Nanobody substitutions against a Leptotrichiaceae STAS domain-containing protein

The target is a STAS domain-containing protein from Leptotrichiaceae.

Target sequence: MDNFLYAKLNNEYVFKICGKATMKNSKIFSDFVDDKINESEGISFDMSETTYMDSTFLGLVAKYSIDVKMNKGKSLVILNPSEEAYMFLKQTGIIKFIELISKEDISNYTEHISGNDFSNMDEKSKYILEMHEILMGLNEENEKVFKPVVDAMKKVIK

Starting nanobody, numbered sequentially rather than by an antibody scheme: EVQLVESGGGLVQPGGSLRLSCAASGFTFRYYDMSWVRQAPGKGLEWIGRILANGNADYNPSLKSLVTISRDNSKNTLYLQMNSLRAEDTATYYCARAYLGGSSGIDDLHIWGQGTTVTVSS

Here is the predicted structure of the unmutated complex.
Amino acid sequence: MDNFLYAKLNNEYVFKICGKATMKNSKIFSDFVDDKINESEGISFDMSETTYMDSTFLGLVAKYSIDVKMNKGKSLVILNPSEEAYMFLKQTGIIKFIELISKEDISNYTEHISGNDFSNMDEKSKYILEMHEILMGLNEENEKVFKPVVDAMKKVIK
Amino acid sequence: EVQLVESGGGLVQPGGSLRLSCAASGFTFRYYDMSWVRQAPGKGLEWIGRILANGNADYNPSLKSLVTISRDNSKNTLYLQMNSLRAEDTATYYCARAYLGGSSGIDDLHIWGQGTTVTVSS
Repeated sequence: MDNFLYAKLNNEYVFKICGKATMKNSKIFSDFVDDKINESEGISFDMSETTYMDSTFLGLVAKYSIDVKMNKGKSLVILNPSEEAYMFLKQTGIIKFIELISKEDISNYTEHISGNDFSNMDEKSKYILEMHEILMGLNEENEKVFKPVVDAMKKVIK
Repeated sequence: EVQLVESGGGLVQPGGSLRLSCAASGFTFRYYDMSWVRQAPGKGLEWIGRILANGNADYNPSLKSLVTISRDNSKNTLYLQMNSLRAEDTATYYCARAYLGGSSGIDDLHIWGQGTTVTVSS
């Protein structure tokens, strides 16, 4: 099942990403994480059951890696990434901006994340553009891959 | 399009002070470390320093006492404050940007402004 779970551990939040994480569900996740991040000392993403991430969600992961480093002086932690999740993180270069940790004892996640989708298409388009601009900024290879898409989005959104 | 535009250059007397500005557009400014570089007439590029996204700055040791780099993320603007200027500080001053999480070296800077000229002369 595609869903998001969370737990709070010692003034830090752990968010579990189950199944597919894409532009269809990224806003629900980011709104919730944004609500919690200011009251915590750090955040972790458990990707042990992550089966797929599209470029919008990967941009969101990159965004949080930058935000946590900038605002808290810590690396975003990715717990127990599945083989698929690891490959997506590596291919986009996000690996260089995060800390990968393997743990045996993962909290029982009993709390589900829910929320509202975008209120309009302008908000959605700007969100997707931002996530791709972040990916484009990570390295030269991503710039080559994402620049044509970003340029096309900028022409439409205005 | 990603743009950096420097301003604030001009003629200043020895011992004077000057503040340069760099207006950034077309990218999420607050995420990027930003750098200042200068080029004196007939000379190579000289790295002045950088300011990290979190506001911490690193400087060329030979210029550290003369310069202060700051940023205003709400205005997408980078600043270079220069004090006690000397004739050898005459140069074109550039702001520049690397990829996210980039290093401090000139070789990592791939987006550059057109520069603003500072002339220190009696």

All structures and binding outcomes here are computed predictions, not laboratory measurements.

1. Q: The binder's Thr28, in CDR1, has no consistent contact with the target. What does Thr28Gly do?

A: The mutant ranks far worse than the starting design, and no reliable pose emerges. Contacts do not explain this, though glycine may make the loop too flexible.

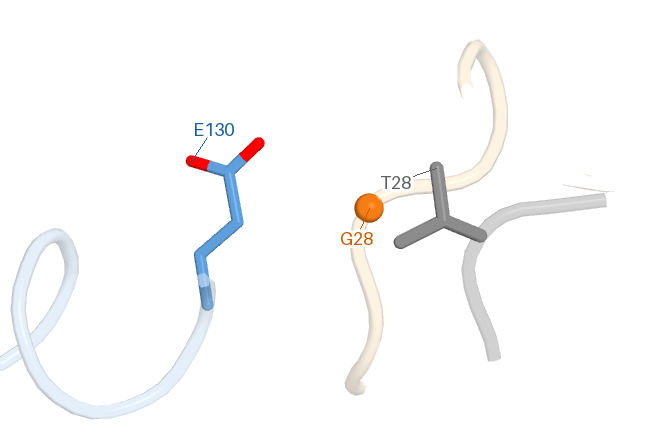
Thr28Gly near target Glu130, with the old side chain in gray, the new residue in orange and the target in blue. Only one of the repeated predictions is pictured each time, with dashes for its possible hydrogen bonds; the text follows the consensus of the predictions, so the two can differ.

2. Q: The binder's Gly102, in CDR3, also lacks a lasting target contact. How does Gly102Ser fare?

A: It is predicted to bind more tightly and becomes the best design so far. Serine makes no regular contact either, so the benefit may come from restricting the loop's motion.

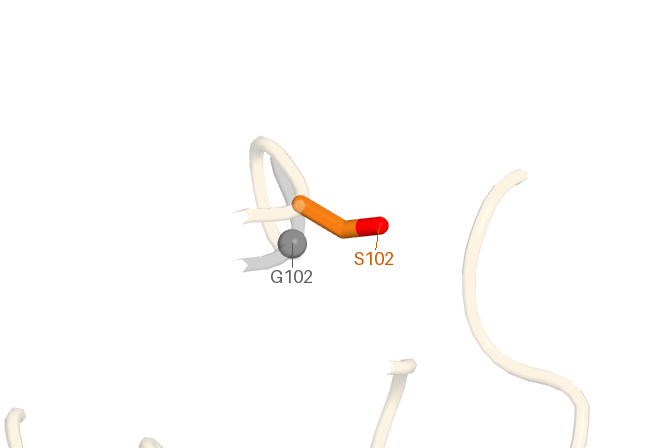
Gly102Ser, with no target residue near enough to draw.

3. Q: Tyr99 in CDR3 lies against target Leu138, Asn139, Glu140 and Glu143, and hydrogen-bonds to Glu143. What happens with Tyr99Lys?

A: The mutant scores far below the best design so far and cannot be placed reliably on the target. A positive charge might seem suited to the glutamates, but a flexible lysine probably cannot replace the broad ring.

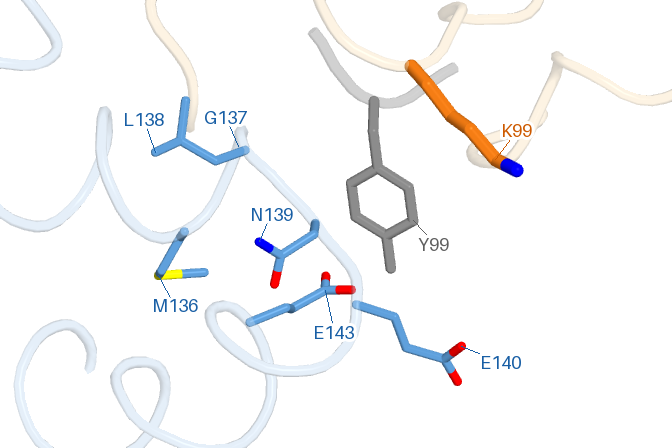
Tyr99Lys laid onto the earlier pose, with target Met136 through Glu140 and Glu143.

4. Q: Ala57 in CDR2 has no regular partner on the target. What is the effect of Ala57Thr?

A: The ranking is essentially unchanged, and alanine stays. Threonine finds no partner either, which suggests that this position matters little to the interface.

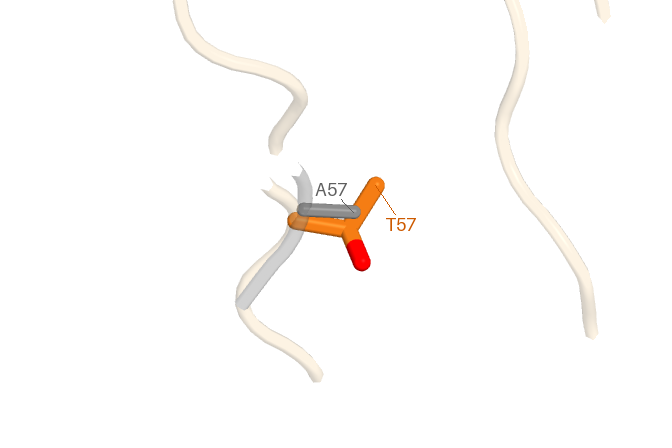
Ala57Thr, with no target residue within drawing distance.

5. Q: Ala53 in CDR2 just grazes target Met70. What follows from Ala53Leu?

A: This mutant ranks better and is carried forward. Leucine packs against Met70, and the pose shifts. Binder Thr28 now rests on target Glu133 and hydrogen-bonds to it and to Lys154, while binder Tyr31 leaves target Ile66 and Met70. A larger hydrophobic side chain plausibly suits methionine, though the new hydrogen bonds may also contribute.

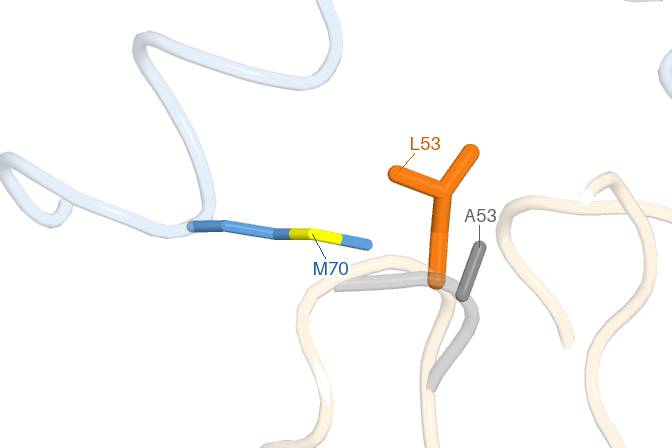
Ala53Leu beside target Met70, with the old binder laid onto the new pose.

6. Q: Arg97 in CDR3 forms a salt bridge with target Glu143. How does Arg97Asn compare?

A: It is a far poorer predicted binder, with no dependable pose. Short, neutral asparagine cannot form a salt bridge, which likely accounts for the drop.

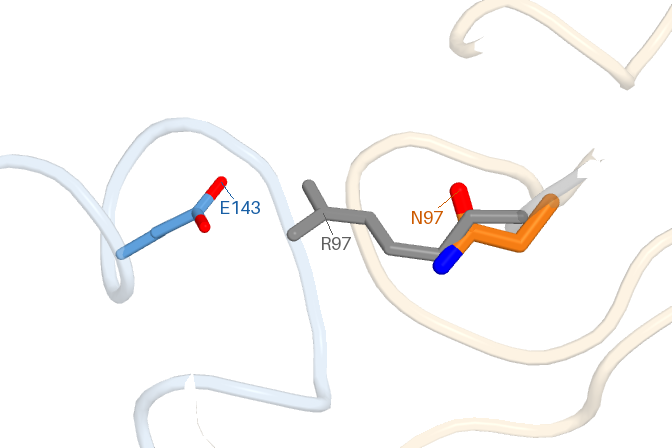
Arg97Asn laid onto the earlier pose, with target Glu143.

7. Q: Binder Tyr99 now covers target Gly137 through Glu140 and Glu143, still hydrogen-bonding to the last. What does Tyr99Asp do?

A: The mutant is predicted to bind much more weakly, and its placement is uncertain. Aspartate removes the ring and probably brings a negative charge too near target Glu140 and Glu143.

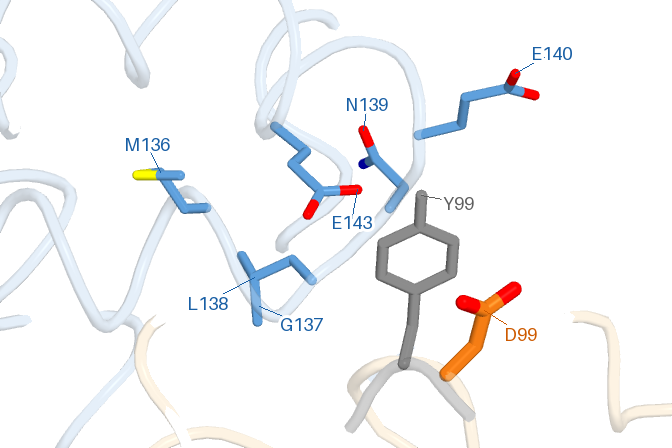
Tyr99Asp laid onto the earlier pose, with target Met136 through Glu140 and Glu143.

8. Q: Binder Thr28 now touches target Glu133 and hydrogen-bonds to Glu133 and Lys154. What comes of Thr28Leu?

A: It scores below the best design so far. In a shifted pose, leucine lies against target Glu133 and Ile134 without either hydrogen bond. The backbone of binder Gly26 bonds to target Lys154, and binder Leu100 reaches target Ile134. Meanwhile, binder Tyr31 loses its packing with target Glu130 and Glu133, as does binder Tyr32 with target Gly137. A small hydroxyl-bearing residue seems better suited to this charged patch.

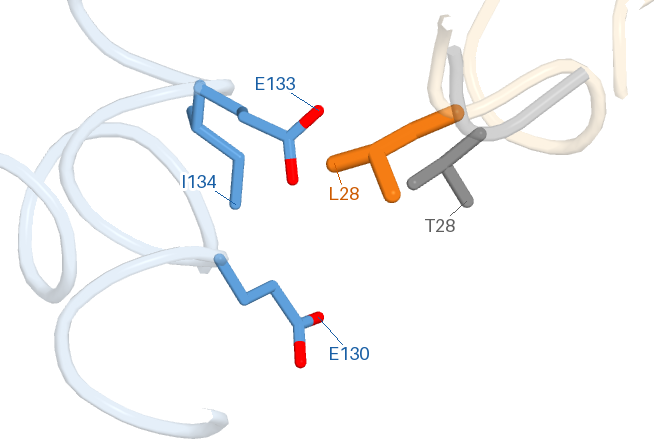
Thr28Leu with target Glu130, Glu133 and Ile134, the old binder laid onto the new pose.

9. Q: Leu52 in CDR2 rests on target Met70, and binder Arg97 pairs with target Glu143. How does Leu52Met + Arg97Lys fare?

A: The pair ranks far worse and yields no trustworthy pose, although both substitutions are conservative. Lysine may lack arginine's reach and bonding geometry, or methionine may fit less well, but the two effects cannot be separated.

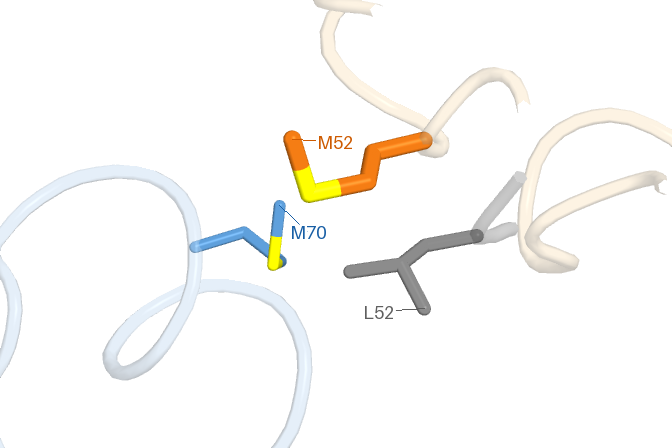
The Leu52Met substitution beside target Met70.

10. Q: Tyr32 in CDR1 lies on target Gly137 and hydrogen-bonds to Glu143, while binder Leu52 contacts target Met70. What happens with Tyr32Gln + Leu52Tyr?

A: Predicted binding is much weaker. The new glutamine only brushes target Met136 and Gly137, and the new tyrosine holds no lasting contact. Both sites lose interactions, so either could be responsible.

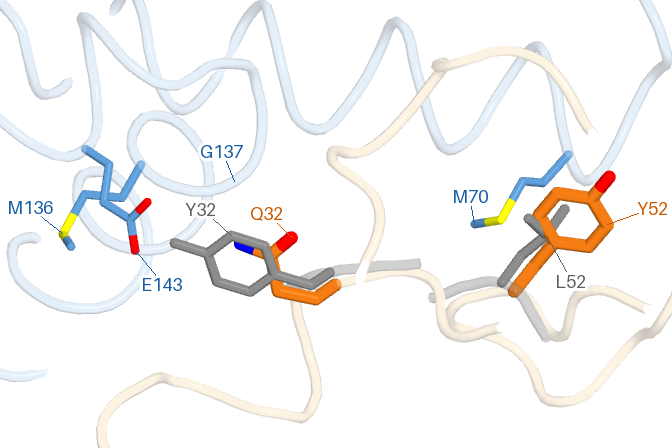
Tyr32Gln + Leu52Tyr with target Met70, Met136, Gly137 and Glu143.

11. Q: Asn54 in CDR2 sits against target Met70, and binder Tyr99 spans target Gly137 through Glu140 and Glu143. What about Asn54Ile + Tyr99Leu?

A: This mutant scores far below the best design so far, with no reliable pose. Losing tyrosine's ring and hydroxyl is a plausible cause, given the earlier mutants at that position, but Asn54Ile may share the blame.

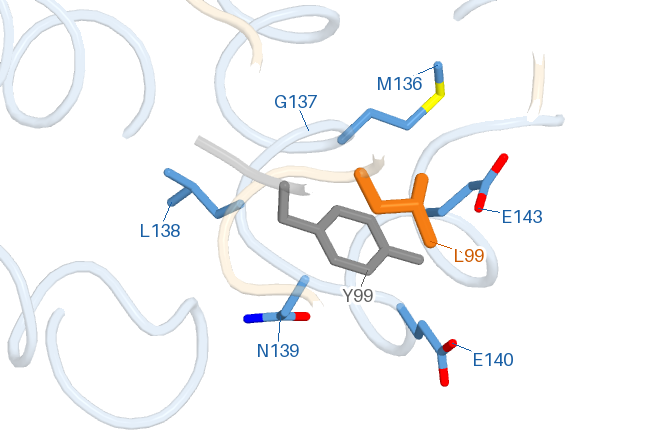
The Tyr99Leu substitution with target Met136 through Glu140 and Glu143.

12. Q: Binder Tyr99 both packs along that stretch and hydrogen-bonds to target Glu143. How does Tyr99Phe compare?

A: It is a poorer predicted binder, though the drop is smaller than with lysine or aspartate. Phenylalanine touches the same target residues but loses the hydrogen bond, suggesting that ring and hydroxyl each contribute.

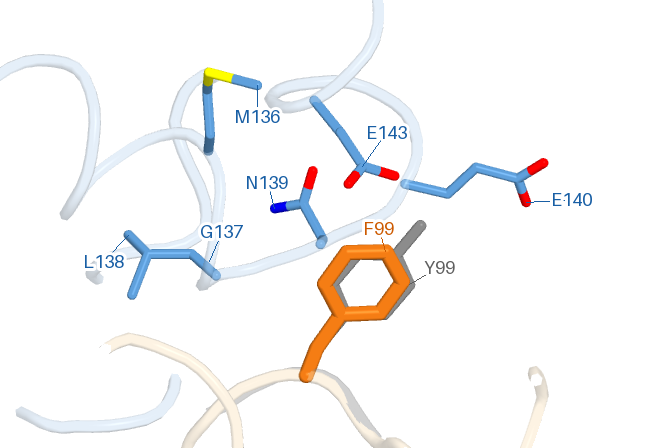
Tyr99Phe with target Met136 through Glu140 and Glu143.

13. Q: With binder Tyr99 making those same contacts, what does Tyr99His do?

A: It ranks far worse. Histidine lies along target Gly137 through Glu140 and hydrogen-bonds to Glu143 and the Asn139 backbone, while binder Leu53 gains contact with target Ile66. The smaller ring no longer packs against Glu143, which may matter, but the contacts do not explain so large a drop.

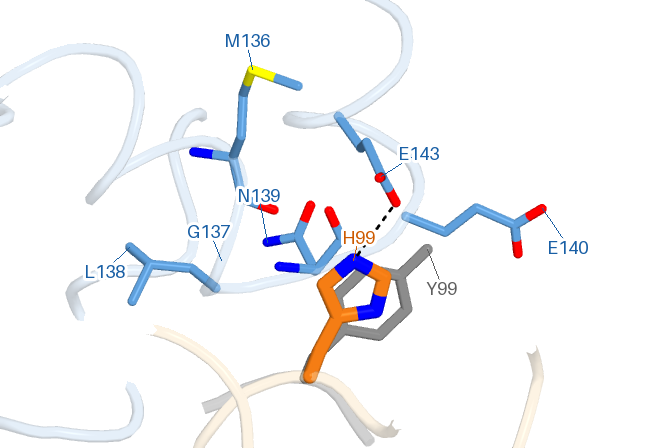
Tyr99His with target Met136 through Glu140 and Glu143.

14. Q: Tyr31 in CDR1 contacts target Glu130, Glu133 and Ile134, with a hydrogen bond to Glu130. What is the effect of Tyr31Trp?

A: The mutant is predicted to bind more weakly. Tryptophan keeps the same neighbors but lacks the hydrogen bond, and its larger surface apparently does not compensate.

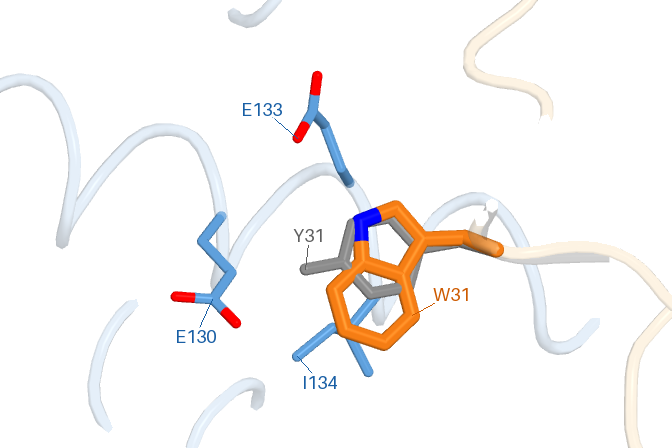
Tyr31Trp with target Glu130, Glu133 and Ile134.

15. Q: Asp33 in CDR1 has no persistent target contact. Leu100 in CDR3 touches target Ile66, Gly137 and Leu138, with a backbone-to-backbone hydrogen bond to Gly137. How does Asp33Ile + Leu100Val fare?

A: It scores above the best design so far, and both substitutions are kept. Valine retains leucine's interactions and adds target Phe97, while isoleucine makes no regular contact. Valine may fit this hydrophobic patch better, or removing aspartate's charge may help near an acidic surface. Neither substitution is tested alone, so neither can take the credit.

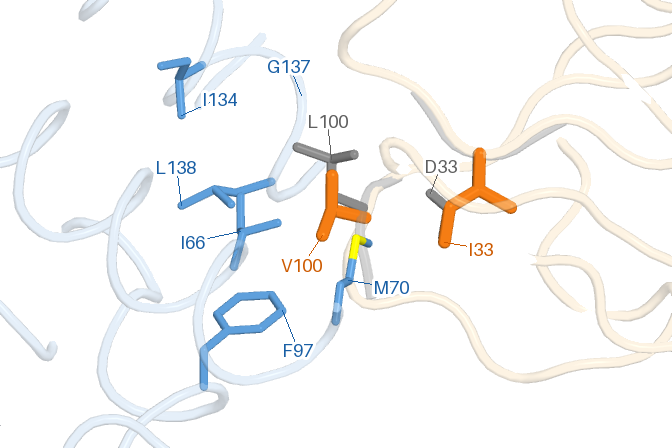
Asp33Ile + Leu100Val with target Ile66, Met70, Phe97, Ile134, Gly137 and Leu138.

The best design overall carries Asp33Ile + Ala53Leu + Leu100Val + Gly102Ser. It ranks far better than the start, and its interface is predicted with confidence.

Final sequence: EVQLVESGGGLVQPGGSLRLSCAASGFTFRYYIMSWVRQAPGKGLEWIGRILLNGNADYNPSLKSLVTISRDNSKNTLYLQMNSLRAEDTATYYCARAYVGSSSGIDDLHIWGQGTTVTVSS

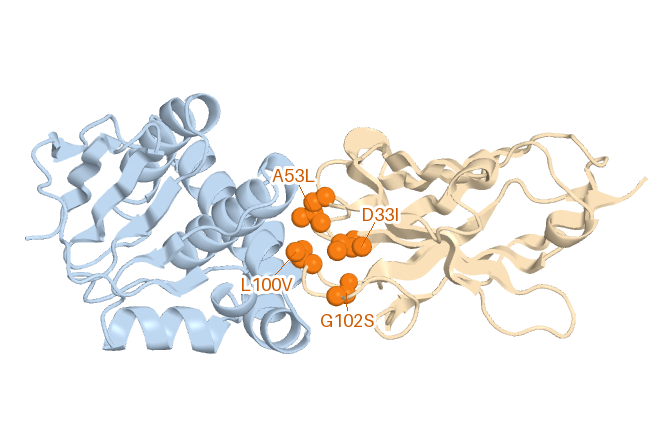
The final complex, with the target in pale blue, the binder in pale orange and side chains that differ from the start as orange spheres.

Against this target, the predictions favor a binder that surrounds target Glu143 with a salt bridge from binder Arg97 and hydrogen bonds from binder Tyr32 and Tyr99. Position 99 appears to need both a broad ring and its hydroxyl, since every replacement tried ranks worse. Hydroxyl groups are also favored at binder Thr28, facing target Glu133 and Lys154, and at binder Tyr31, facing target Glu130.

The nonpolar patches are modelled as preferring aliphatic side chains. Binder Leu52 and Leu53 meet target Met70, with binder Asn54 alongside, hydrogen-bonding to the backbone of Met70 and to target Asn71. Binder Val100 sits against target Ile66, Phe97 and Leu138 while its backbone bonds to target Gly137. Away from direct contact, serine is favored over glycine at binder position 102.

The predictions argue against glycine at binder position 28, against giving up the salt bridge at 97, and against trading hydrogen-bonding hydroxyls for hydrophobic surface beside the target's glutamates.